Tuning a minibinder against a Propionivibrio acetyltransferase (GNAT) domain-containing protein

Target sequence: MSSPEEIHYSVSARLDAEELGQLLAAAAGSAYTEAMLTRLIEGSTAYVTARAGDRLVGFGRLLSDGAVTAYINNMAVSPDHQDRGIGGRLLDLLVETAGEVKSIYLYTDTADAFYLRHDFRPSEKRLYVRRRDDTSSIDAPQS

Starting binder, 65 residues: PRNPFENALIYLTRNGRYLEDYFRLGISARELRRRFREALEAAGGDEERAAEIYAERLEEIRRAA

Folding the sequences together gives this model.
């Protein structure tokens, strides 16, 4: 008899850059080099993974000073495992791992309802971004 | 550097415990952290001892289910 696939969650467990890159490409369209992924894994204060067997199907990471500011990034669930509560479990683990920090920030284009359900609210402050290898011009023409 | 709660979760998984076992029992991530804070209090703030108490209490819950 087939059972629903069991999902295993871990915090800051060993994580291969190649498998992370595959997940982020599939779930978010991200194109990180393997070197960038290695630095991302090593440089995160914490990260969470969800696995179906050996396959990485979910990820999220935290940058934190442990007291004032934390930032969550790269929340991703494999397209074929969405709508199974995996993202919520990952987010809850990250929020609790952040502990007593005063504020946890994130950026999202399309997942407002998800984050609102998890007690995030839009900020009154604007987010500014500076991109490396960009002309750093807001007015840069598009080709 | 990792905080004490993160280290305690790593200790559990390093010792062959699956977090989903606790989730299936209705223990949320918030409850996992609350139980760690209780273990830390019981350990008098000793983080290594807190992780041990925490693992013992969670295992007792798992076995009783």
């Amino acid at each position: 008899m087939s059972s629903p696939e069991e999902i295993h969650y871990s915090v800051s467990a060993r994580l291969d850059a190649e498998e992370l890159g595959q997940l982020l490409a599939a779930a978010a369209g991200s194109a990180y080099t393997e070197a960038m992924l290695t630095r991302l894994i090593e440089g995160s204060t914490a990260y969470v993974t969800a696995r179906a067997g050996d396959r990485l199907v979910g990820f999220g990471r935290l940058l934190s000073d442990g007291a004032v500011t934390a930032y969550i990034n790269n929340m991703a669930v494999s397209p074929d495992h969405q709508d199974r509560g995996i993202g919520g479990r990952l987010l809850d683990l990250l929020v609790e791992t952040a502990g007593e920090v005063k504020s946890i920030y994130l950026y999202t284009d399309t997942a407002d309802a998800f984050y609102l359900r998890h007690d995030f609210r839009p900020s009154e402050k604007r987010l500014y971004v500076r991109r490396r290898d960009d002309t750093s011009s807001i007015d840069a023409p598009q080709s | 550097p990792r905080n004490p709660f993160e280290n305690a979760l790593i200790y559990l998984t390093r010792n062959g415990r699956y977090l989903e076992d606790y989730f299936r029992l209705g223990i949320s991530a918030r409850e996992l952290r609350r139980r760690f804070r209780e273990a830390l209090e019981a350990a008098g703030g000793d983080e290594e001892r807190a992780a041990e108490i925490y693992a013992e209490r969670l295992e007792e819950i798992r076995r009783a289910a």

The site on this GNAT protein combines strand residues, including H8, Y9, V11 and A46, with a helix bearing R89, D92, L93, E96 and T97. Nearby loops add the acidic E6 and E100. The binder meets this surface mainly with its first three helices. All the complexes here are models, and the binding outcomes are predicted from them rather than measured. Each design is made from the current lead and compared with it, beginning with the starting binder.

F23Y+R30F ranks far lower. In the lead, binder F23 rests against target Y9, R89 and L93, while binder R30 forms a salt bridge with target E96. The design has no reliable placement on the target. Either a hydroxyl in a partly greasy site or the lost positive charge could be responsible.

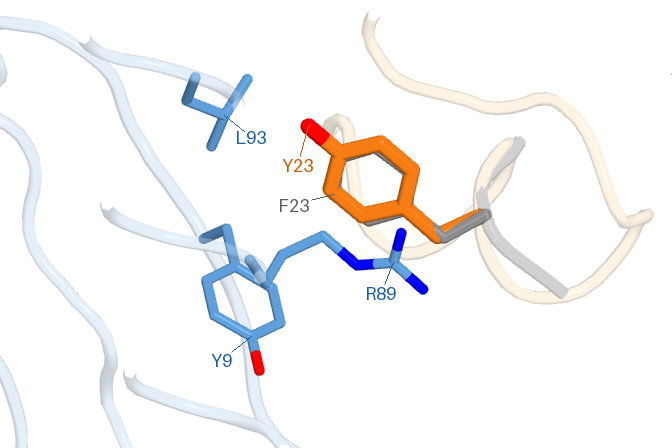
F23Y overlaid on the lead's pose, with the old side chain gray, the new one orange, and target Y9, R89 and L93 blue. Throughout, dashed lines are the polar contacts of just the one model drawn; the text goes by what most predictions agree on, which may be fewer bonds.

F5W+Y18V+E20L+F23L also ranks far lower. Binder F5 normally touches target E96 and T97, and binder Y18 touches target H8. Binder E20 hydrogen bonds to target H8 and the backbone of Y9, which a leucine side chain cannot do. With four changes and no dependable pose, the cause stays open.

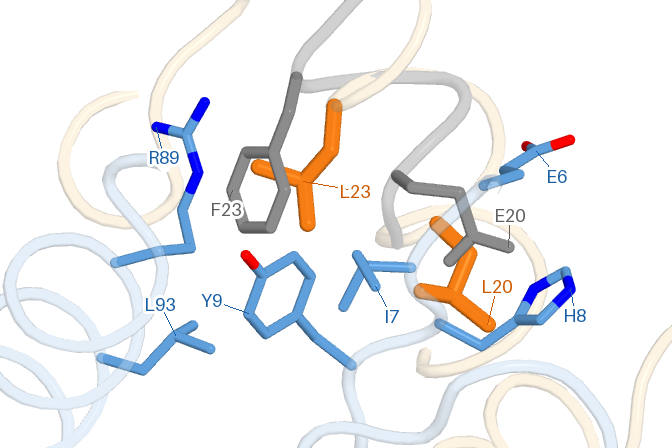
E20L and F23L superimposed on the lead near target H8, Y9, R89 and L93.

With L9M+F23K+R30N+R33N, the ranking is much lower. Binder L9 sits against target V11, and the two arginines on helix 3 pair with target E96, with binder R33 also reaching target E100. The new contacts are uncertain, but short, neutral asparagines cannot keep those salt bridges, and lysine puts a charge where a ring was packed.

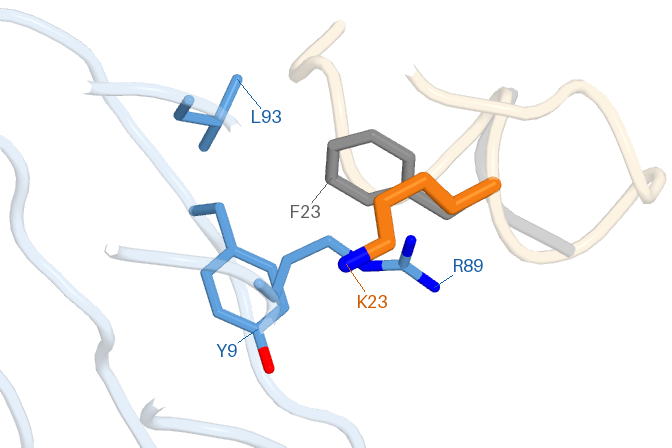
F23K placed on the lead's pose beside target Y9, R89 and L93.

E20A+D21G ranks far below the lead. Both binder acids lie near target E6, so removing them should ease repulsion, yet no convincing complex emerges. The hydrogen bonds of binder E20 may outweigh that repulsion, or glycine may weaken helix 2.

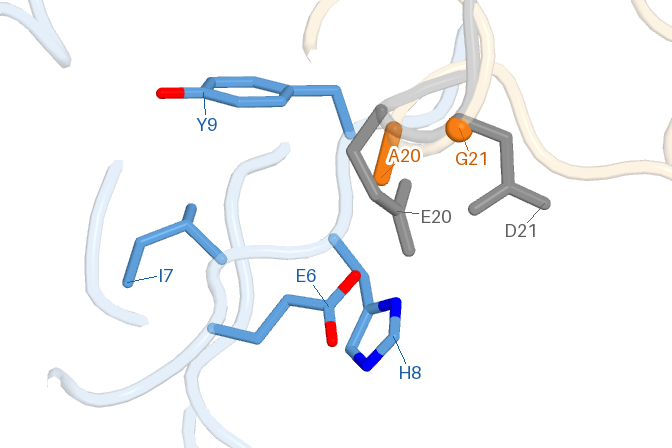
E20A and D21G overlaid on the lead beside target E6, H8 and Y9.

E6L+A29V ranks higher and becomes the current lead. Binder E6 touched target V11, A46 and T97 and hydrogen bonded to S12. Leucine keeps only the A46 and T97 contacts, but their methyl groups plausibly suit it better than a carboxylate. Binder V29 meets target D92, L93 and E96, just as alanine did. Elsewhere, binder I10 gains packing with target V11, and binder T13 hydrogen bonds to that residue's backbone. Binder F23 loses target L93, and binder R33 loses target G99.

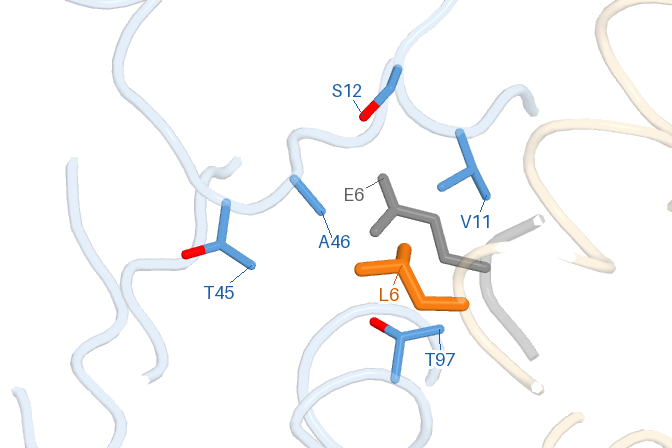
E6L among target V11, S12, A46 and T97.

N3E+E20M ranks far lower than this new lead. Binder N3 hydrogen bonds to the backbone of target T97, and glutamate there would add charge near an already acidic stretch. Methionine cannot reproduce the hydrogen bonds of binder E20. Either could hurt, and the modelled pose is too uncertain to say which.

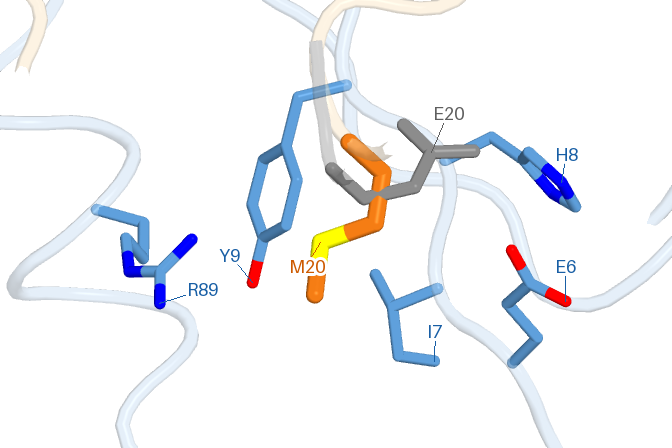
E20M with target E6, H8, Y9 and R89.

For E20N+R24Y, the ranking is again much lower. Tyrosine removes the salt bridge from binder R24 to target E6. Asparagine can hydrogen bond, but it is shorter than glutamate and may not reach target H8 and Y9. There is no trustworthy pose to check this against.

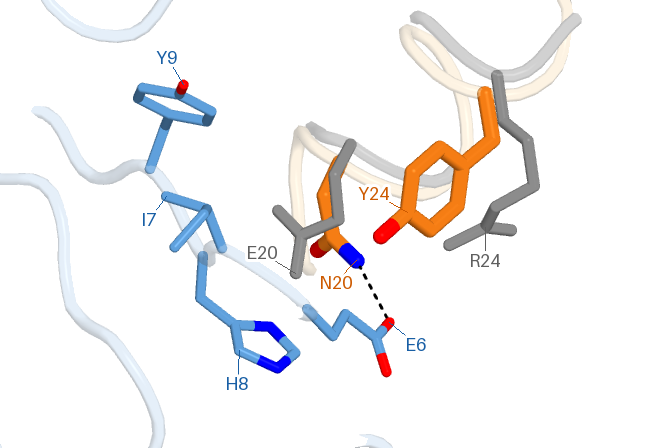
E20N and R24Y near target E6, H8 and Y9.

L19R+R37L ranks far lower too. Binder L19 only grazes target Y9 and L93, while binder R37 pairs with target E100 in the current lead. The new arrangement is unresolved, but a charge beside that hydrophobic patch and a lost salt bridge are both plausible costs.

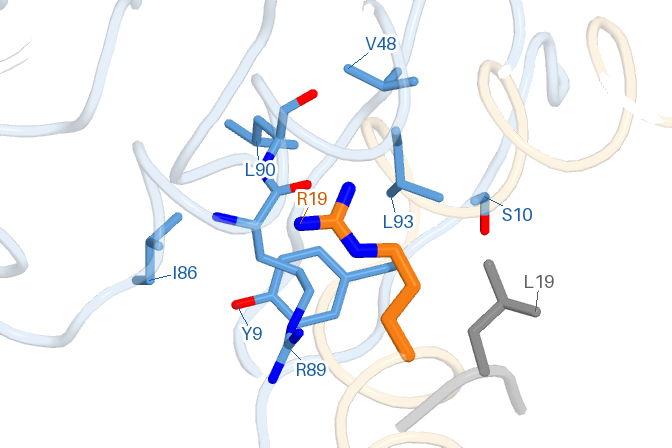
L19R set on the lead's pose among target Y9, R89, L90 and L93.

Making I10V+R33Y sends the ranking sharply lower. Binder I10 lies against target V11 and S12, and binder R33 both packs and pairs with target E96. Valine has less reach and tyrosine has no positive charge, either of which might explain why the design lacks a clear pose.

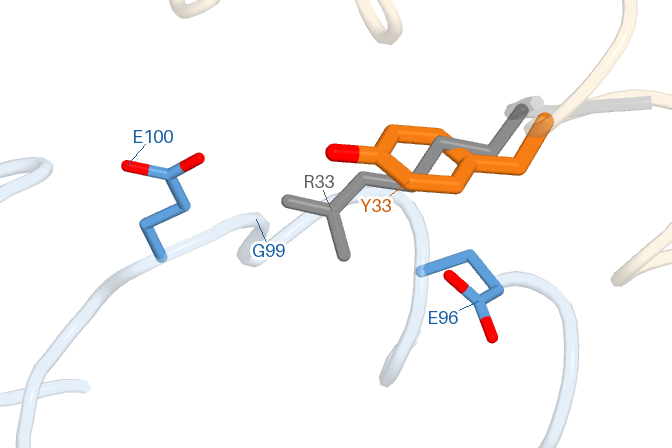
R33Y beside target E96, G99 and E100.

N3F+L25A ranks higher, and both changes carry forward. Binder position 3 trades its hydrogen bond to the backbone of target T97 for packing across target T45, S64, G66, A98 and G99. Such small residues probably leave room for a flat ring to lie close. Binder T13 loses its hydrogen bond to target V11. Binder position 25 has no consistent target contact before or after, so N3F is the likelier contributor.

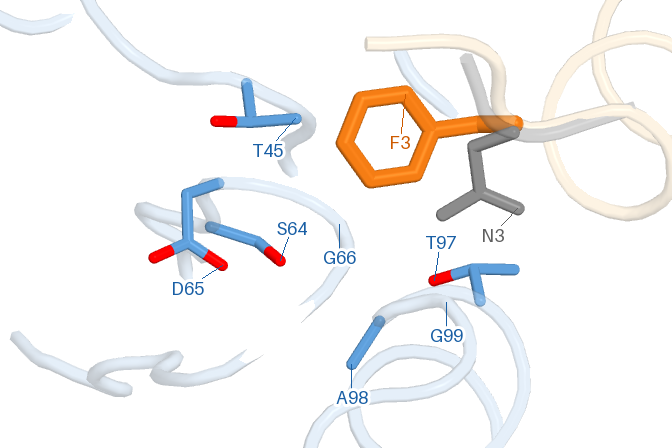
N3F with target T45, S64, G66, T97, A98 and G99.

L12I+R17F+Y18E+E52R ranks higher and takes over as the current lead. Binder position 18 just brushes target H8 with either side chain, and the other three make no lasting target contact. Binder I10 stops touching target V11 and S12, and binder R30 keeps only its salt bridge to target E96. The contacts do not explain this gain.

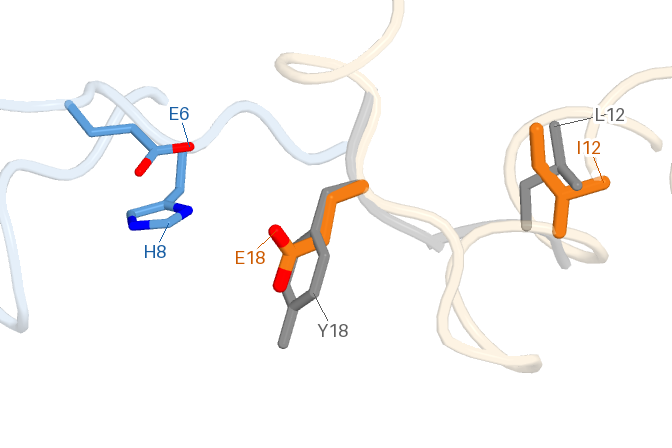
Y18E and L12I, shown with target E6 and H8.

F5H+V29R ranks far lower. Binder F5 covers target E96 and T97, and binder V29 sits against target D92, L93 and E96. Arginine might seem a match for those acids, but it may be too bulky here, and histidine offers less hydrophobic surface than phenylalanine. No reliable pose separates these explanations.

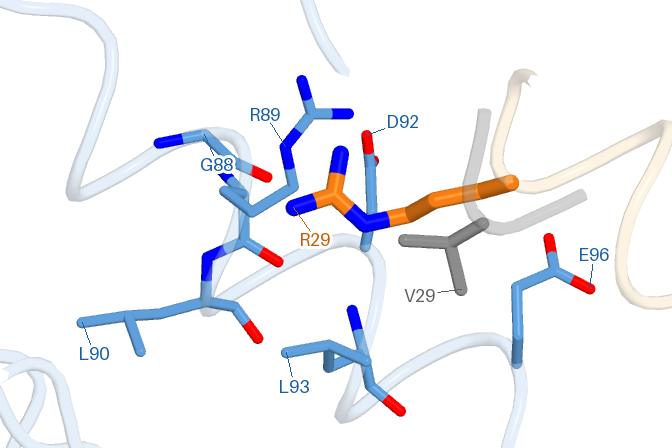
V29R overlaid on the lead against target D92, L93 and E96.

A much lower ranking follows F5G+R30N. Glycine removes the ring lying on target E96 and T97 and may loosen binder helix 1, while asparagine gives up a salt bridge to target E96. The binder's placement becomes uncertain, perhaps because both changes weaken its hold on the same helix.

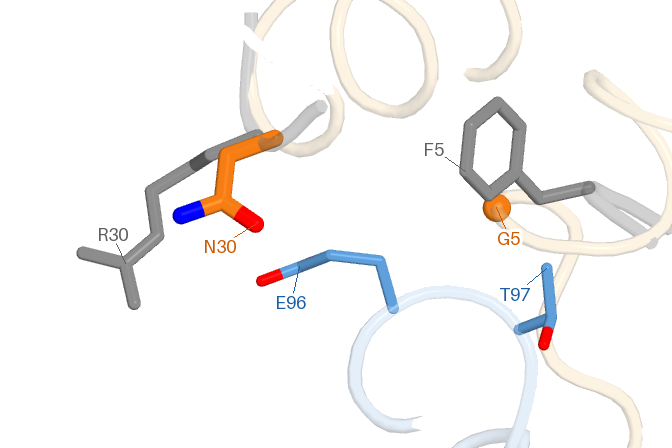
R30N and F5G superimposed on the lead near target E96 and T97.

A25L+V29A ranks about level with the current lead, which stays in place. Both changes restore starting residues. Binder L25 still makes no regular contact, and binder A29 touches the same target residues as valine. Binder L19 and F23 pick up packing with target L93, as does binder R30 with target E96. This suggests that E6L and N3F drove their respective gains, although the two reversions could offset each other.

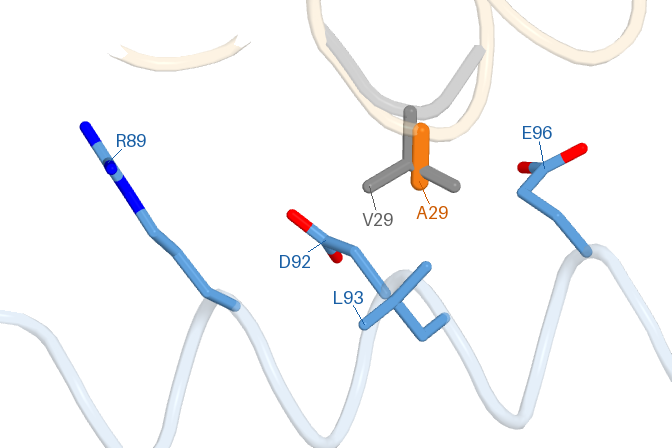
V29A beside target R89, D92, L93 and E96.

E20R+F23Y+R33Q+R37W ranks far lower. It reverses the binder's charge beside target H8, adds a hydroxyl near target Y9 and R89, and removes a salt bridge to target E96. Binder R37 has no stable contact in this lead, so the other three changes are likelier causes, though the new pose is unclear.

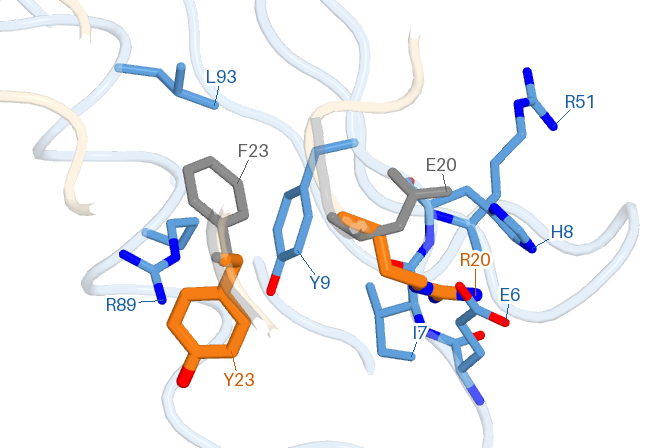
E20R and F23Y laid on the lead's pose near target E6, H8, Y9 and R89.

With F3I+F5R+E20F+R37W, the design ranks much lower. It replaces both binder rings that lie around the end of the target helix, and phenylalanine at binder position 20 cannot supply the hydrogen bonds to target H8 and Y9. Without a credible pose, no single change can be blamed.

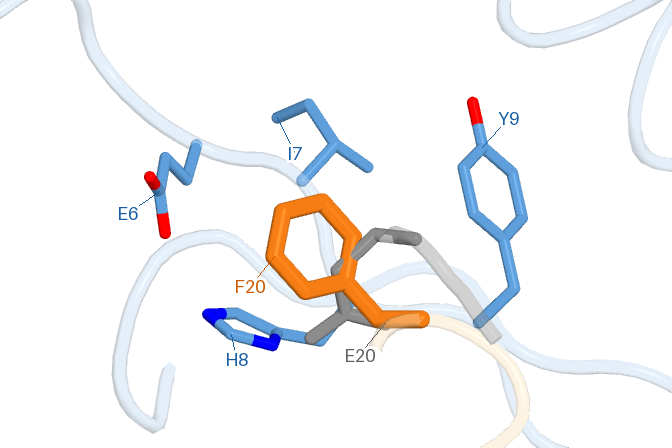
E20F next to target E6, I7, H8 and Y9.

The best design overall carries N3F+E6L+L12I+R17F+Y18E+L25A+A29V+E52R. It ranks far higher than the start, and its interface is predicted with confidence.

Its sequence is: PRFPFLNALIYITRNGFELEDYFRAGISVRELRRRFREALEAAGGDEERAARIYAERLEEIRRAA

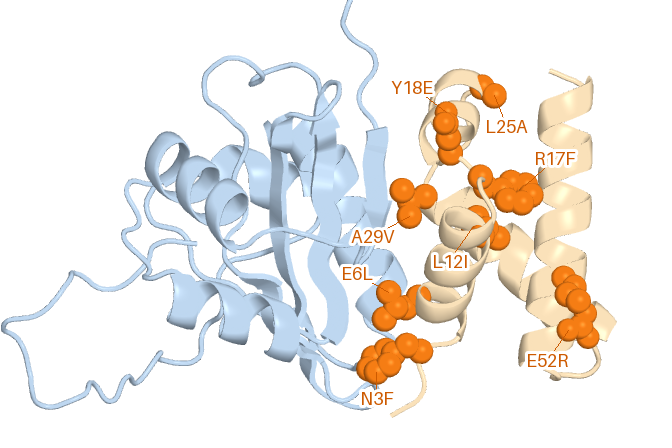
The whole final complex, with the target pale blue, the binder pale orange and side chains that differ from the start as orange spheres.

For this target, the predictions favor a hydrophobic face near the binder's N terminus. That means phenylalanine at position 3 over the small residues around target G66 and A98, phenylalanine at 5 against target E96 and T97, and leucine at 6 against target A46 and T97. Binder L9 extends this face to target V11.

On binder helix 2, they favor glutamate at 20 for hydrogen bonds to target H8 and Y9, leucine at 19 and phenylalanine at 23 against target Y9, and arginine at 24 opposite target E6. On helix 3, they favor alanine or valine at 29, with arginines at 30 and 33 pairing with target E96.

The predictions argue against replacing binder F5, E20 or F23, neutralizing those arginines, or putting arginine at 19 or 29. Each of these changes came with others, so the warnings are firmest where different designs agree, above all at binder E20.